Nanobody design against a DUF465 domain-containing protein

The target was a DUF465 domain-containing protein from an Acidobacteriota bacterium, with this sequence: MVPFRPGTPHQHCQADTARQGGGMATETQQLKNHLLQTDHGFRQLVEQHQELDTRLQVLAHQNYLSEMEQTEEVTLKKQKLQLKDQIQGILRRHRDPQTA

The starting nanobody, numbered sequentially along its chain, was: QVQLVESGGSLVQPGGSLRLSCAASGRISSSNTRGWFRQAPGKEREFVAAIRGSDGATNYADSAKGRFTLSRDNTKNTVYLQMNSLKPDDTAVYYCAAATDSDLSPSEDDYYYWGQGTQVTVSS

Modelled complex:
Amino acid sequence: MVPFRPGTPHQHCQADTARQGGGMATETQQLKNHLLQTDHGFRQLVEQHQELDTRLQVLAHQNYLSEMEQTEEVTLKKQKLQLKDQIQGILRRHRDPQTA
Amino acid sequence: QVQLVESGGSLVQPGGSLRLSCAASGRISSSNTRGWFRQAPGKEREFVAAIRGSDGATNYADSAKGRFTLSRDNTKNTVYLQMNSLKPDDTAVYYCAAATDSDLSPSEDDYYYWGQGTQVTVSS
């Protein structure tokens, strides 16, 4: 006996996903809005990412950077990437909680 | 807490103009990128335009170039989309979104704050 098993229960990375705009985008948008309202940790990560970018923009518009500012710029870029990875990880876990 | 509020959507005739507004609450930085997306019935959501709050740089989708103009008022944390020469193909729900960075990205994935949308209908 072979039980019927569809593939993964969530969206595949296949071409037929080209029609997904409204439904999938709306669900991701609703998740982002929900977490920003209800999850302090998620909100802090998003706000921290924004703060780091703001500082990076100040540095990017200077004519020259001191050695300390050059080190700060590299450090902030790395921290910003780490924050984005954490944010995306949270979103993935909420989209597919059974794989947590 | 209200994050982004769009306003200004209306019914207009072809060739008409509308000005959409997107006001942000205090958790959304006025220096970061604010973008407009739209979704027509039965179509995928598409990028319209984005403006960087810190310096006013813009990125326009081809469908918007020459007809739509973004501007900002950072003291009100508000972005405006002036839409001229409107066509029936511009009929859609228009969404304002805010990024956490200053890239003028056309990708929805880079925007974390979203409004509920405002309806624009272009019809005779």

All structures and binding changes described here were computed predictions, not experimental observations.

In the first trial, our model suggested that D109E left recognition of the target about the same. Asp109, in the binder's CDR3, had only grazed the target's Lys32 and Gln88. The longer glutamate kept the charge and showed a backbone hydrogen bond with Lys32, but with no clear benefit, so the starting design remained the incumbent.

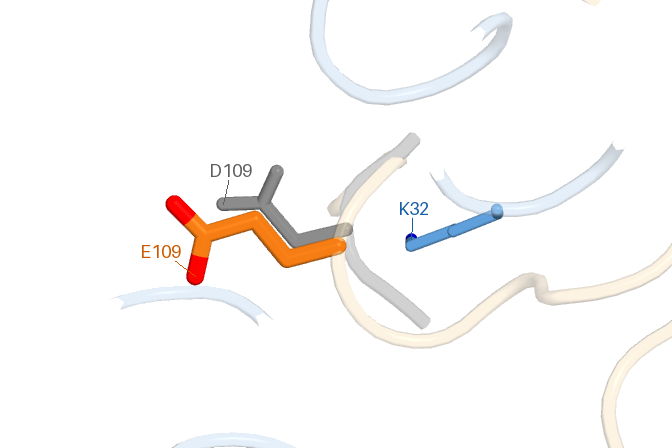
D109E beside the target's Lys32, with the old side chain gray, the new one orange and target residues blue. Dashes in these pictures mark polar contacts in a single prediction; only those that persist from model to model count as bonds in the text.

The second trial, S54F, was flagged as probably binding far more loosely than the incumbent, and was dropped. Ser54, in the binder's CDR2, had no steady contact to lose, and the model could not place the phenylalanine variant with confidence. The contacts did not explain this result.

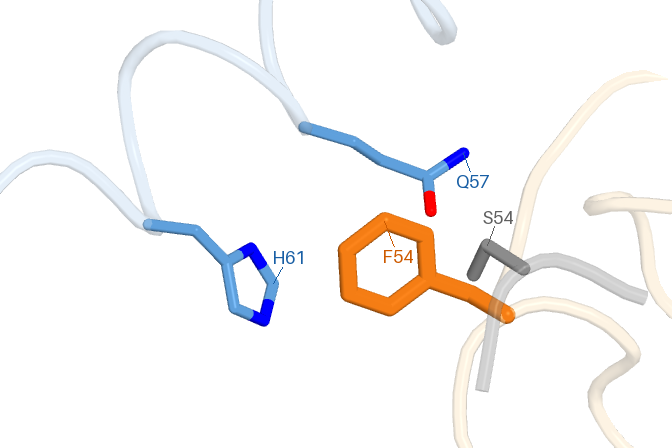
S54F with the target's Gln57 and His61.

Third came D101P/Y111A/Y112P on the binder: predicted binding fell sharply, and no reliable pose emerged. In CDR3, Asp101 had rested against the target's Asp53, Tyr111 had made a backbone hydrogen bond with Lys32, and Tyr112 had packed against Lys32 and Ile87 while hydrogen bonding to Gln88. Losing two rings and adding two backbone-restricting prolines could each have hurt. We kept the incumbent.

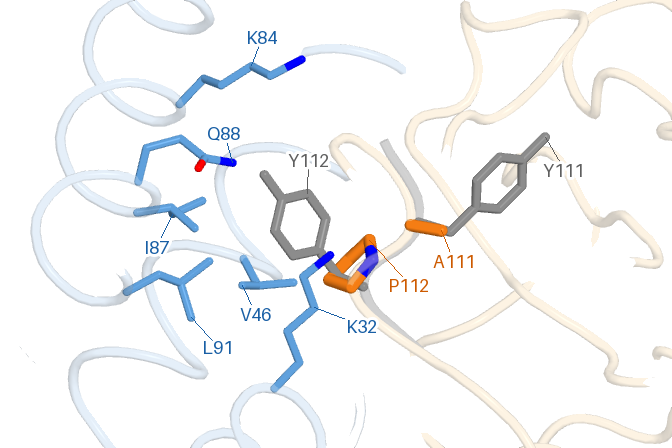
Y112P and Y111A overlaid on the earlier pose, near the target's Lys32, Ile87 and Gln88.

In the fourth trial, the model suggested that Y113M greatly hindered recognition, and it was discarded. The binder's Tyr113, in CDR3, had lain against the target's hydrophobic Leu36 and Val46. Methionine is also hydrophobic, but it is flexible and lacks a broad, flat face. With no dependable pose to inspect, we could only infer that this patch preferred a ring.

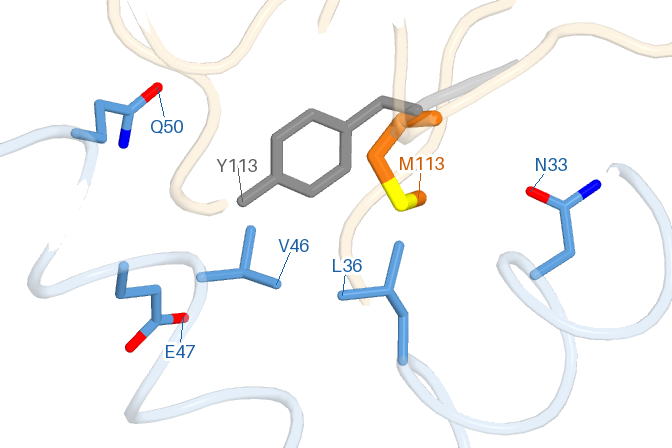
Y113M overlaid on the earlier pose, near the target's Leu36 and Val46.

The fifth trial, S31I/A57S/A99S, was predicted to bind much more loosely and was set aside. The binder's Ser31 in CDR1 had only brushed the target's Thr54, and Ala99 in CDR3 its Gln50, while Ala57 in CDR2 had no lasting contact. Such marginal contacts did not account for the loss, and the variant's placement was uncertain.

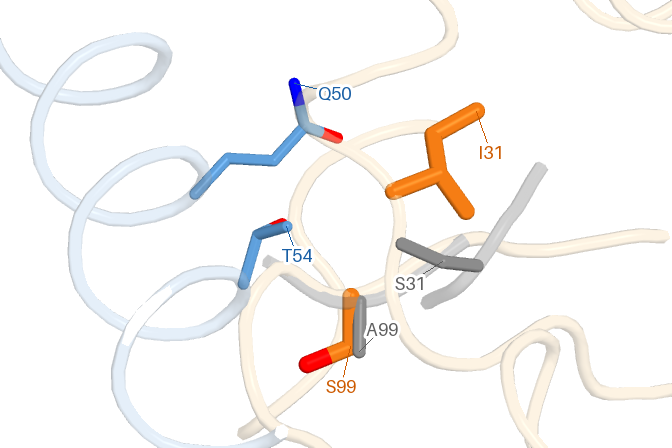
S31I and A99S overlaid on the earlier pose, with the target's Gln50 and Thr54.

Sixth was R27Y/D55S/D110E: computed binding went far down, without a trustworthy pose, and the incumbent stayed. The binder's Arg27, in CDR1, had made a backbone hydrogen bond with the target's Gln50 but sat near the like-charged Arg43. Asp55 in CDR2 had grazed the target's His61, and Asp110 in CDR3 had formed a salt bridge with its Lys84. Any relief of repulsion was apparently outweighed, though by which substitution we could not tell.

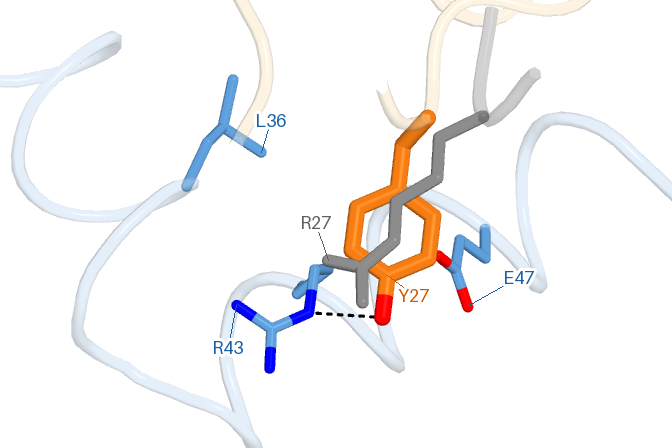
R27Y with the target's Leu36, Arg43 and Glu47.

For the seventh trial, the model suggested that Y112H severely impaired recognition, so it was not kept. This isolated the binder tyrosine that lay against the target's Lys32 and Ile87 and hydrogen bonded to Gln88. Histidine is smaller and more polar, and plausibly could not provide the same packing and reach, although no convincing pose was available to check.

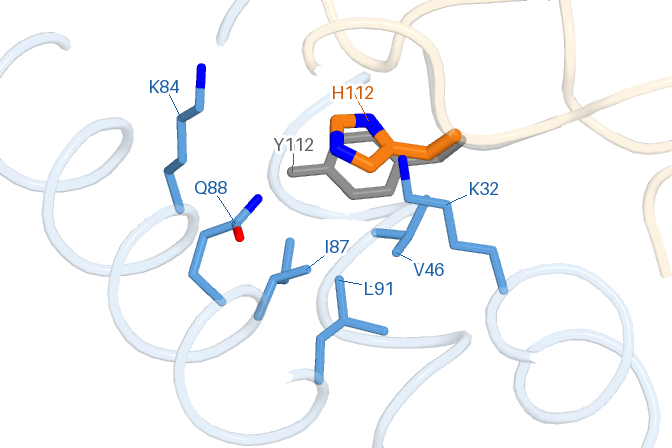
Y112H overlaid on the earlier pose, among the target's Lys32, Ile87 and Gln88.

The eighth trial, T100N, was flagged as probably looser than the incumbent and was dropped. The binder's Thr100, in CDR3, had nestled against the target's Val46, His49 and Gln50, with a hydrogen bond to His49. The asparagine variant could not be placed reliably; perhaps its longer amide suited this niche less well than a short hydroxyl side chain.

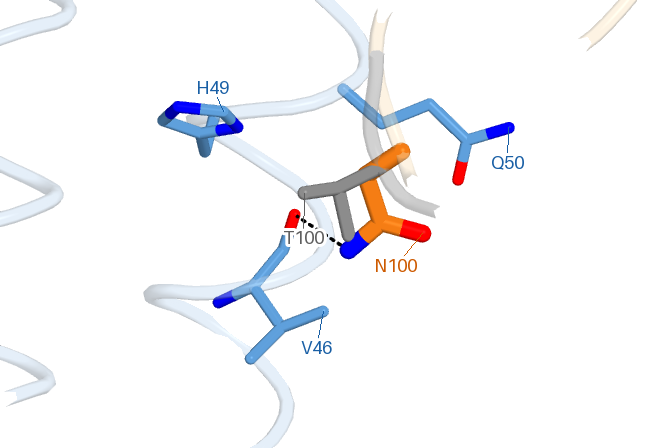
T100N with the target's Val46, His49 and Gln50.

Ninth came S31G/D101G/S102P: predicted binding went down, the pose was unresolved, and we retained the incumbent. The binder's Ser102, in CDR3, had hydrogen bonded to the target's Asp53 through both backbone and side chain, and had packed against Gln57. Proline has neither a backbone NH nor a hydroxyl to donate. That was one possible cause, but the glycines could also have loosened their loops.

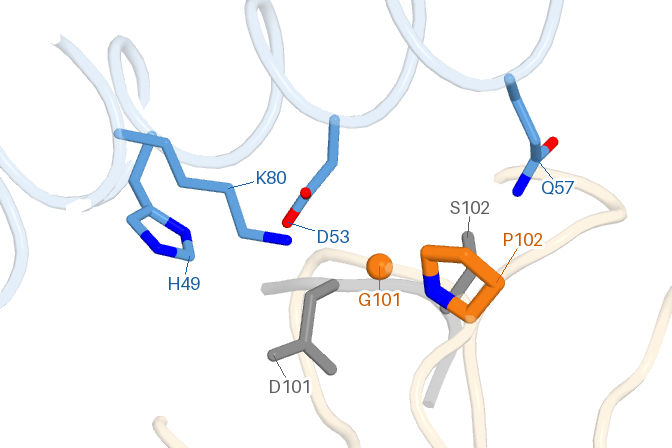
D101G and S102P near the target's Asp53 and Gln57.

In the tenth trial, the model suggested that R52N/D101N/Y113F hindered recognition, and it was rejected. The binder's Arg52, in CDR2, had only skimmed the target's Gln57. Asparagine at 101 removed a charge that had sat beside the target's Asp53, and phenylalanine at 113 kept the ring that had met Leu36 and Val46. Mild as these changes looked, no firm pose emerged, and the cause remained unclear.

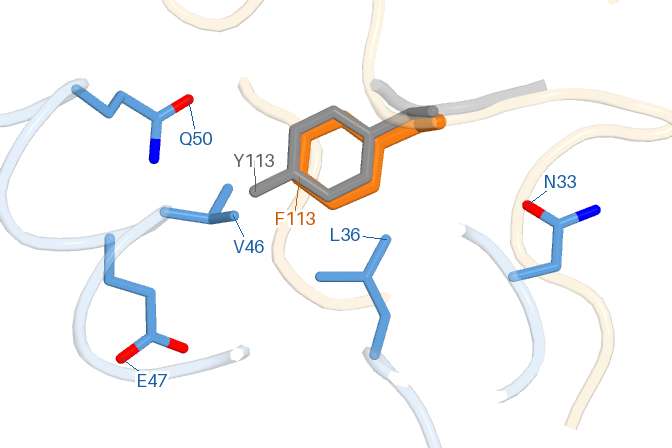
Y113F near the target's Leu36 and Val46.

The eleventh trial, S29D/D101Y/Y111F, was expected to bind far more loosely and was abandoned. The binder's Ser29, in CDR1, had packed against the target's Gln50 and made a backbone hydrogen bond with it. A new charge there, or a bulky ring beside the target's Asp53, might have interfered, while Phe111 could in principle have kept the backbone bond with Lys32. No credible pose distinguished these possibilities.

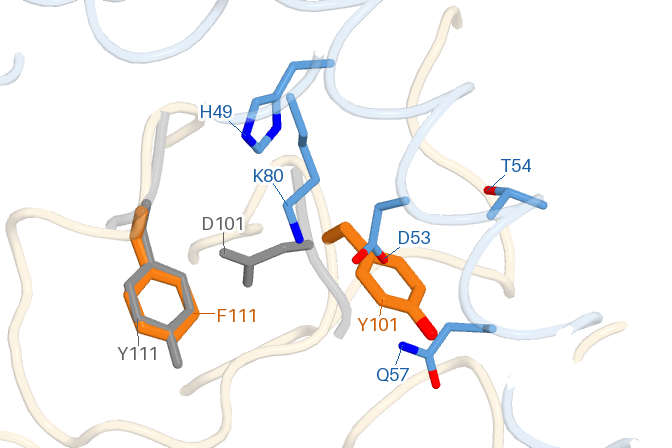
D101Y and Y111F overlaid on the earlier pose, with the target's His49, Asp53 and Gln57.

Twelfth was S54F/D103K/Y113W: predicted binding rose sharply, and this became the incumbent. The binder's Trp113 kept the packing against the target's Leu36 and Val46 and extended it to Gln50. Phe54 now lay against the target's His61, where serine had made no steady contact. Lys103 replaced a CDR3 aspartate that had no steady partner, and sat near the target's Lys84, a seemingly unfavorable pairing. Since S54F alone had fared badly, its effect apparently depended on the accompanying substitutions.

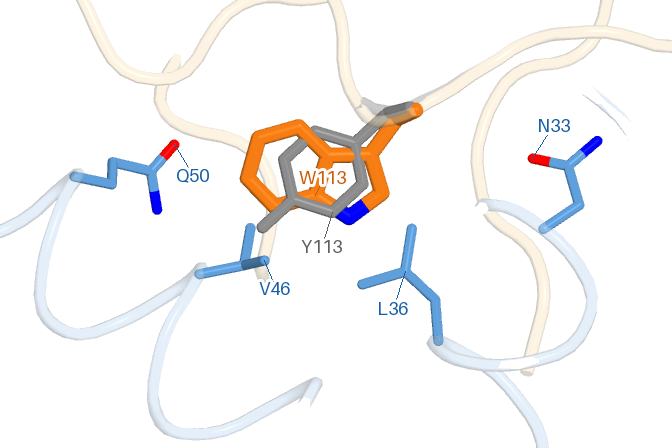
Y113W, with the two designs superimposed, near the target's Leu36, Val46 and Gln50.

In the thirteenth trial, the model suggested that D109E on this new background made little difference to recognition. Aspartate and glutamate both made the backbone hydrogen bond with the target's Lys32, as one might expect of a contact that need not depend on side-chain length. The incumbent stood.

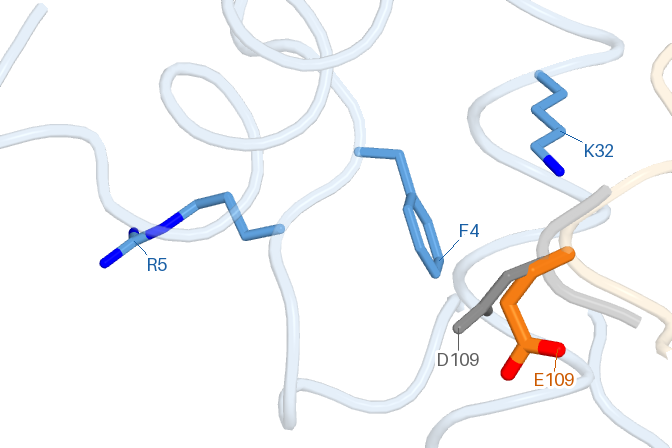
D109E with the target's Phe4, Arg5 and Lys32.

The fourteenth trial, the reversion W113Y, was flagged as probably looser than the incumbent. Tyrosine still met the target's Leu36 and Val46 but lost Gln50, and a new hydrogen bond from the binder's Asn32 to the target's Asp53 did not compensate. This isolated a contribution from tryptophan, plausibly through its broader ring, and we kept Trp113.

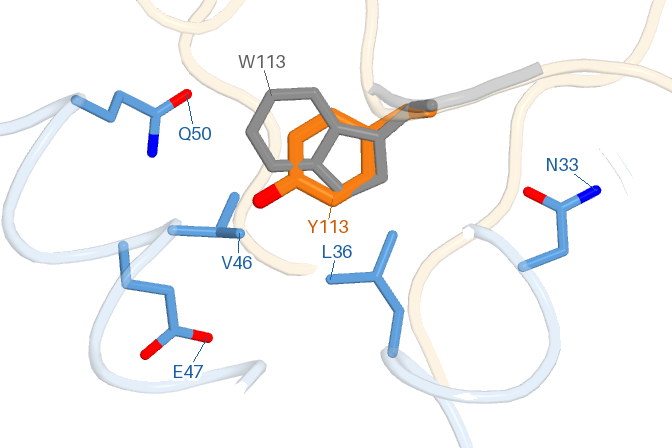
W113Y with the target's Leu36, Val46 and Gln50.

Fifteenth came S29L/N32Y/Y111Q: computed binding dropped steeply, and the variant was discarded. The binder's Ser29 had sat against the target's Gln50, Asn32 had hydrogen bonded to Gln57, and Tyr111 had made its backbone bond with Lys32. Two larger side chains may have crowded CDR1, or the lost ring may have unsettled CDR3; the pose was too uncertain to say.

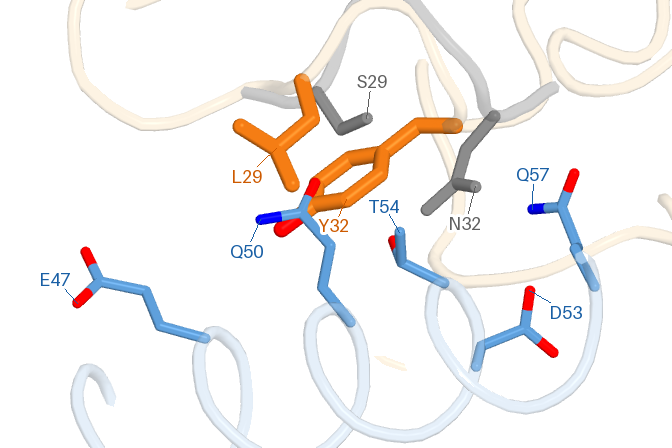
N32Y and S29L overlaid on the earlier pose, near the target's Gln50 and Gln57.

In the sixteenth trial, the model suggested that N32V/T100S/D109E enhanced recognition, and it became the incumbent. The binder's Val32 traded a hydrogen bond to the target's Gln57 for packing against Gln50. Ser100 gave up the target's Val46 but kept its packing on His49 and Gln50 and its hydrogen bond to His49, adding a backbone bond there. Glu109 retained the bond with Lys32. Elsewhere, the binder's Phe54 reached the target's Val58, while Gly115 lost a backbone bond with Gln29. D109E had twice been neutral, which pointed toward the other two substitutions without separating them.

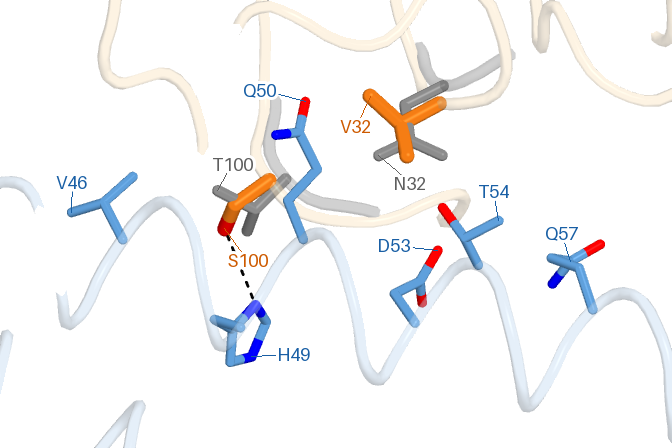
T100S and N32V with the target's Val46, His49, Gln50 and Gln57.

The seventeenth trial, E108Y, was predicted to bind more tightly and was carried forward. In the binder's CDR3, Glu108 had hydrogen bonded to the target's Gln29; tyrosine instead packed against Ala25 and Thr28, small residues that plausibly left room for a ring. The framework also engaged, with Arg45 meeting the target's Ala25 and hydrogen bonding to Thr26, and Tyr95 settling against Gln29.

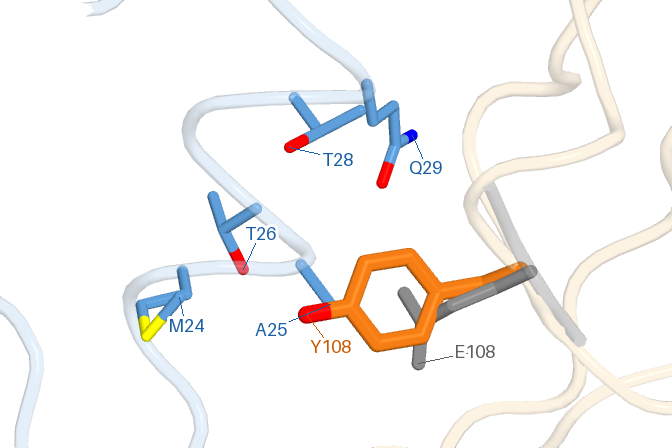
E108Y with the target's Ala25, Thr26, Thr28 and Gln29.

That design was the best overall. It carried N32V/S54F/T100S/D103K/E108Y/D109E/Y113W, had a confidently modelled interface, and was predicted to bind far better than the start. Its sequence was: QVQLVESGGSLVQPGGSLRLSCAASGRISSSVTRGWFRQAPGKEREFVAAIRGFDGATNYADSAKGRFTLSRDNTKNTVYLQMNSLKPDDTAVYYCAAASDSKLSPSYEDYYWWGQGTQVTVSS

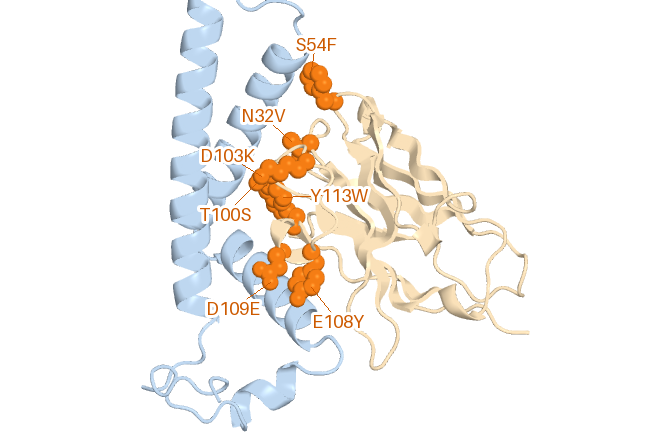
The final complex, with the target pale blue, the binder pale orange and side chains that differ from the start as orange spheres.

Taken together, the predictions favored aromatic side chains along this largely helical surface. Single substitutions gave the firmest evidence: tryptophan at binder position 113 over the target's Leu36 and Val46, tyrosine at 108 against Ala25 and Thr28, and tyrosine at 112, which ended up against Lys32, Phe42, Val46 and Ile87 with a hydrogen bond to Gln88. Phenylalanine at 54 covered the target's Gln57, Val58 and His61, but was favored only alongside other substitutions.

Around the target's His49, Gln50 and Asp53, the model favored compact binder residues: serines at 100 and 102 for hydrogen bonding, and Ser29 and Val32 for close packing, though these were not tested singly. The binder's framework supported the interface around the target's Gln29. Its Arg27 and Glu109 finished in salt bridges with the target's Glu47 and Arg95, although either acid had served at 109.

The predictions argued against replacing the rings at binder positions 112 and 113 with smaller or more flexible side chains, and against asparagine at 100. More tentatively, because these came only in combinations, they disfavored prolines in the contacting stretch of CDR3, bulky residues at 29 and 32, and changes to Asp101 or Tyr111.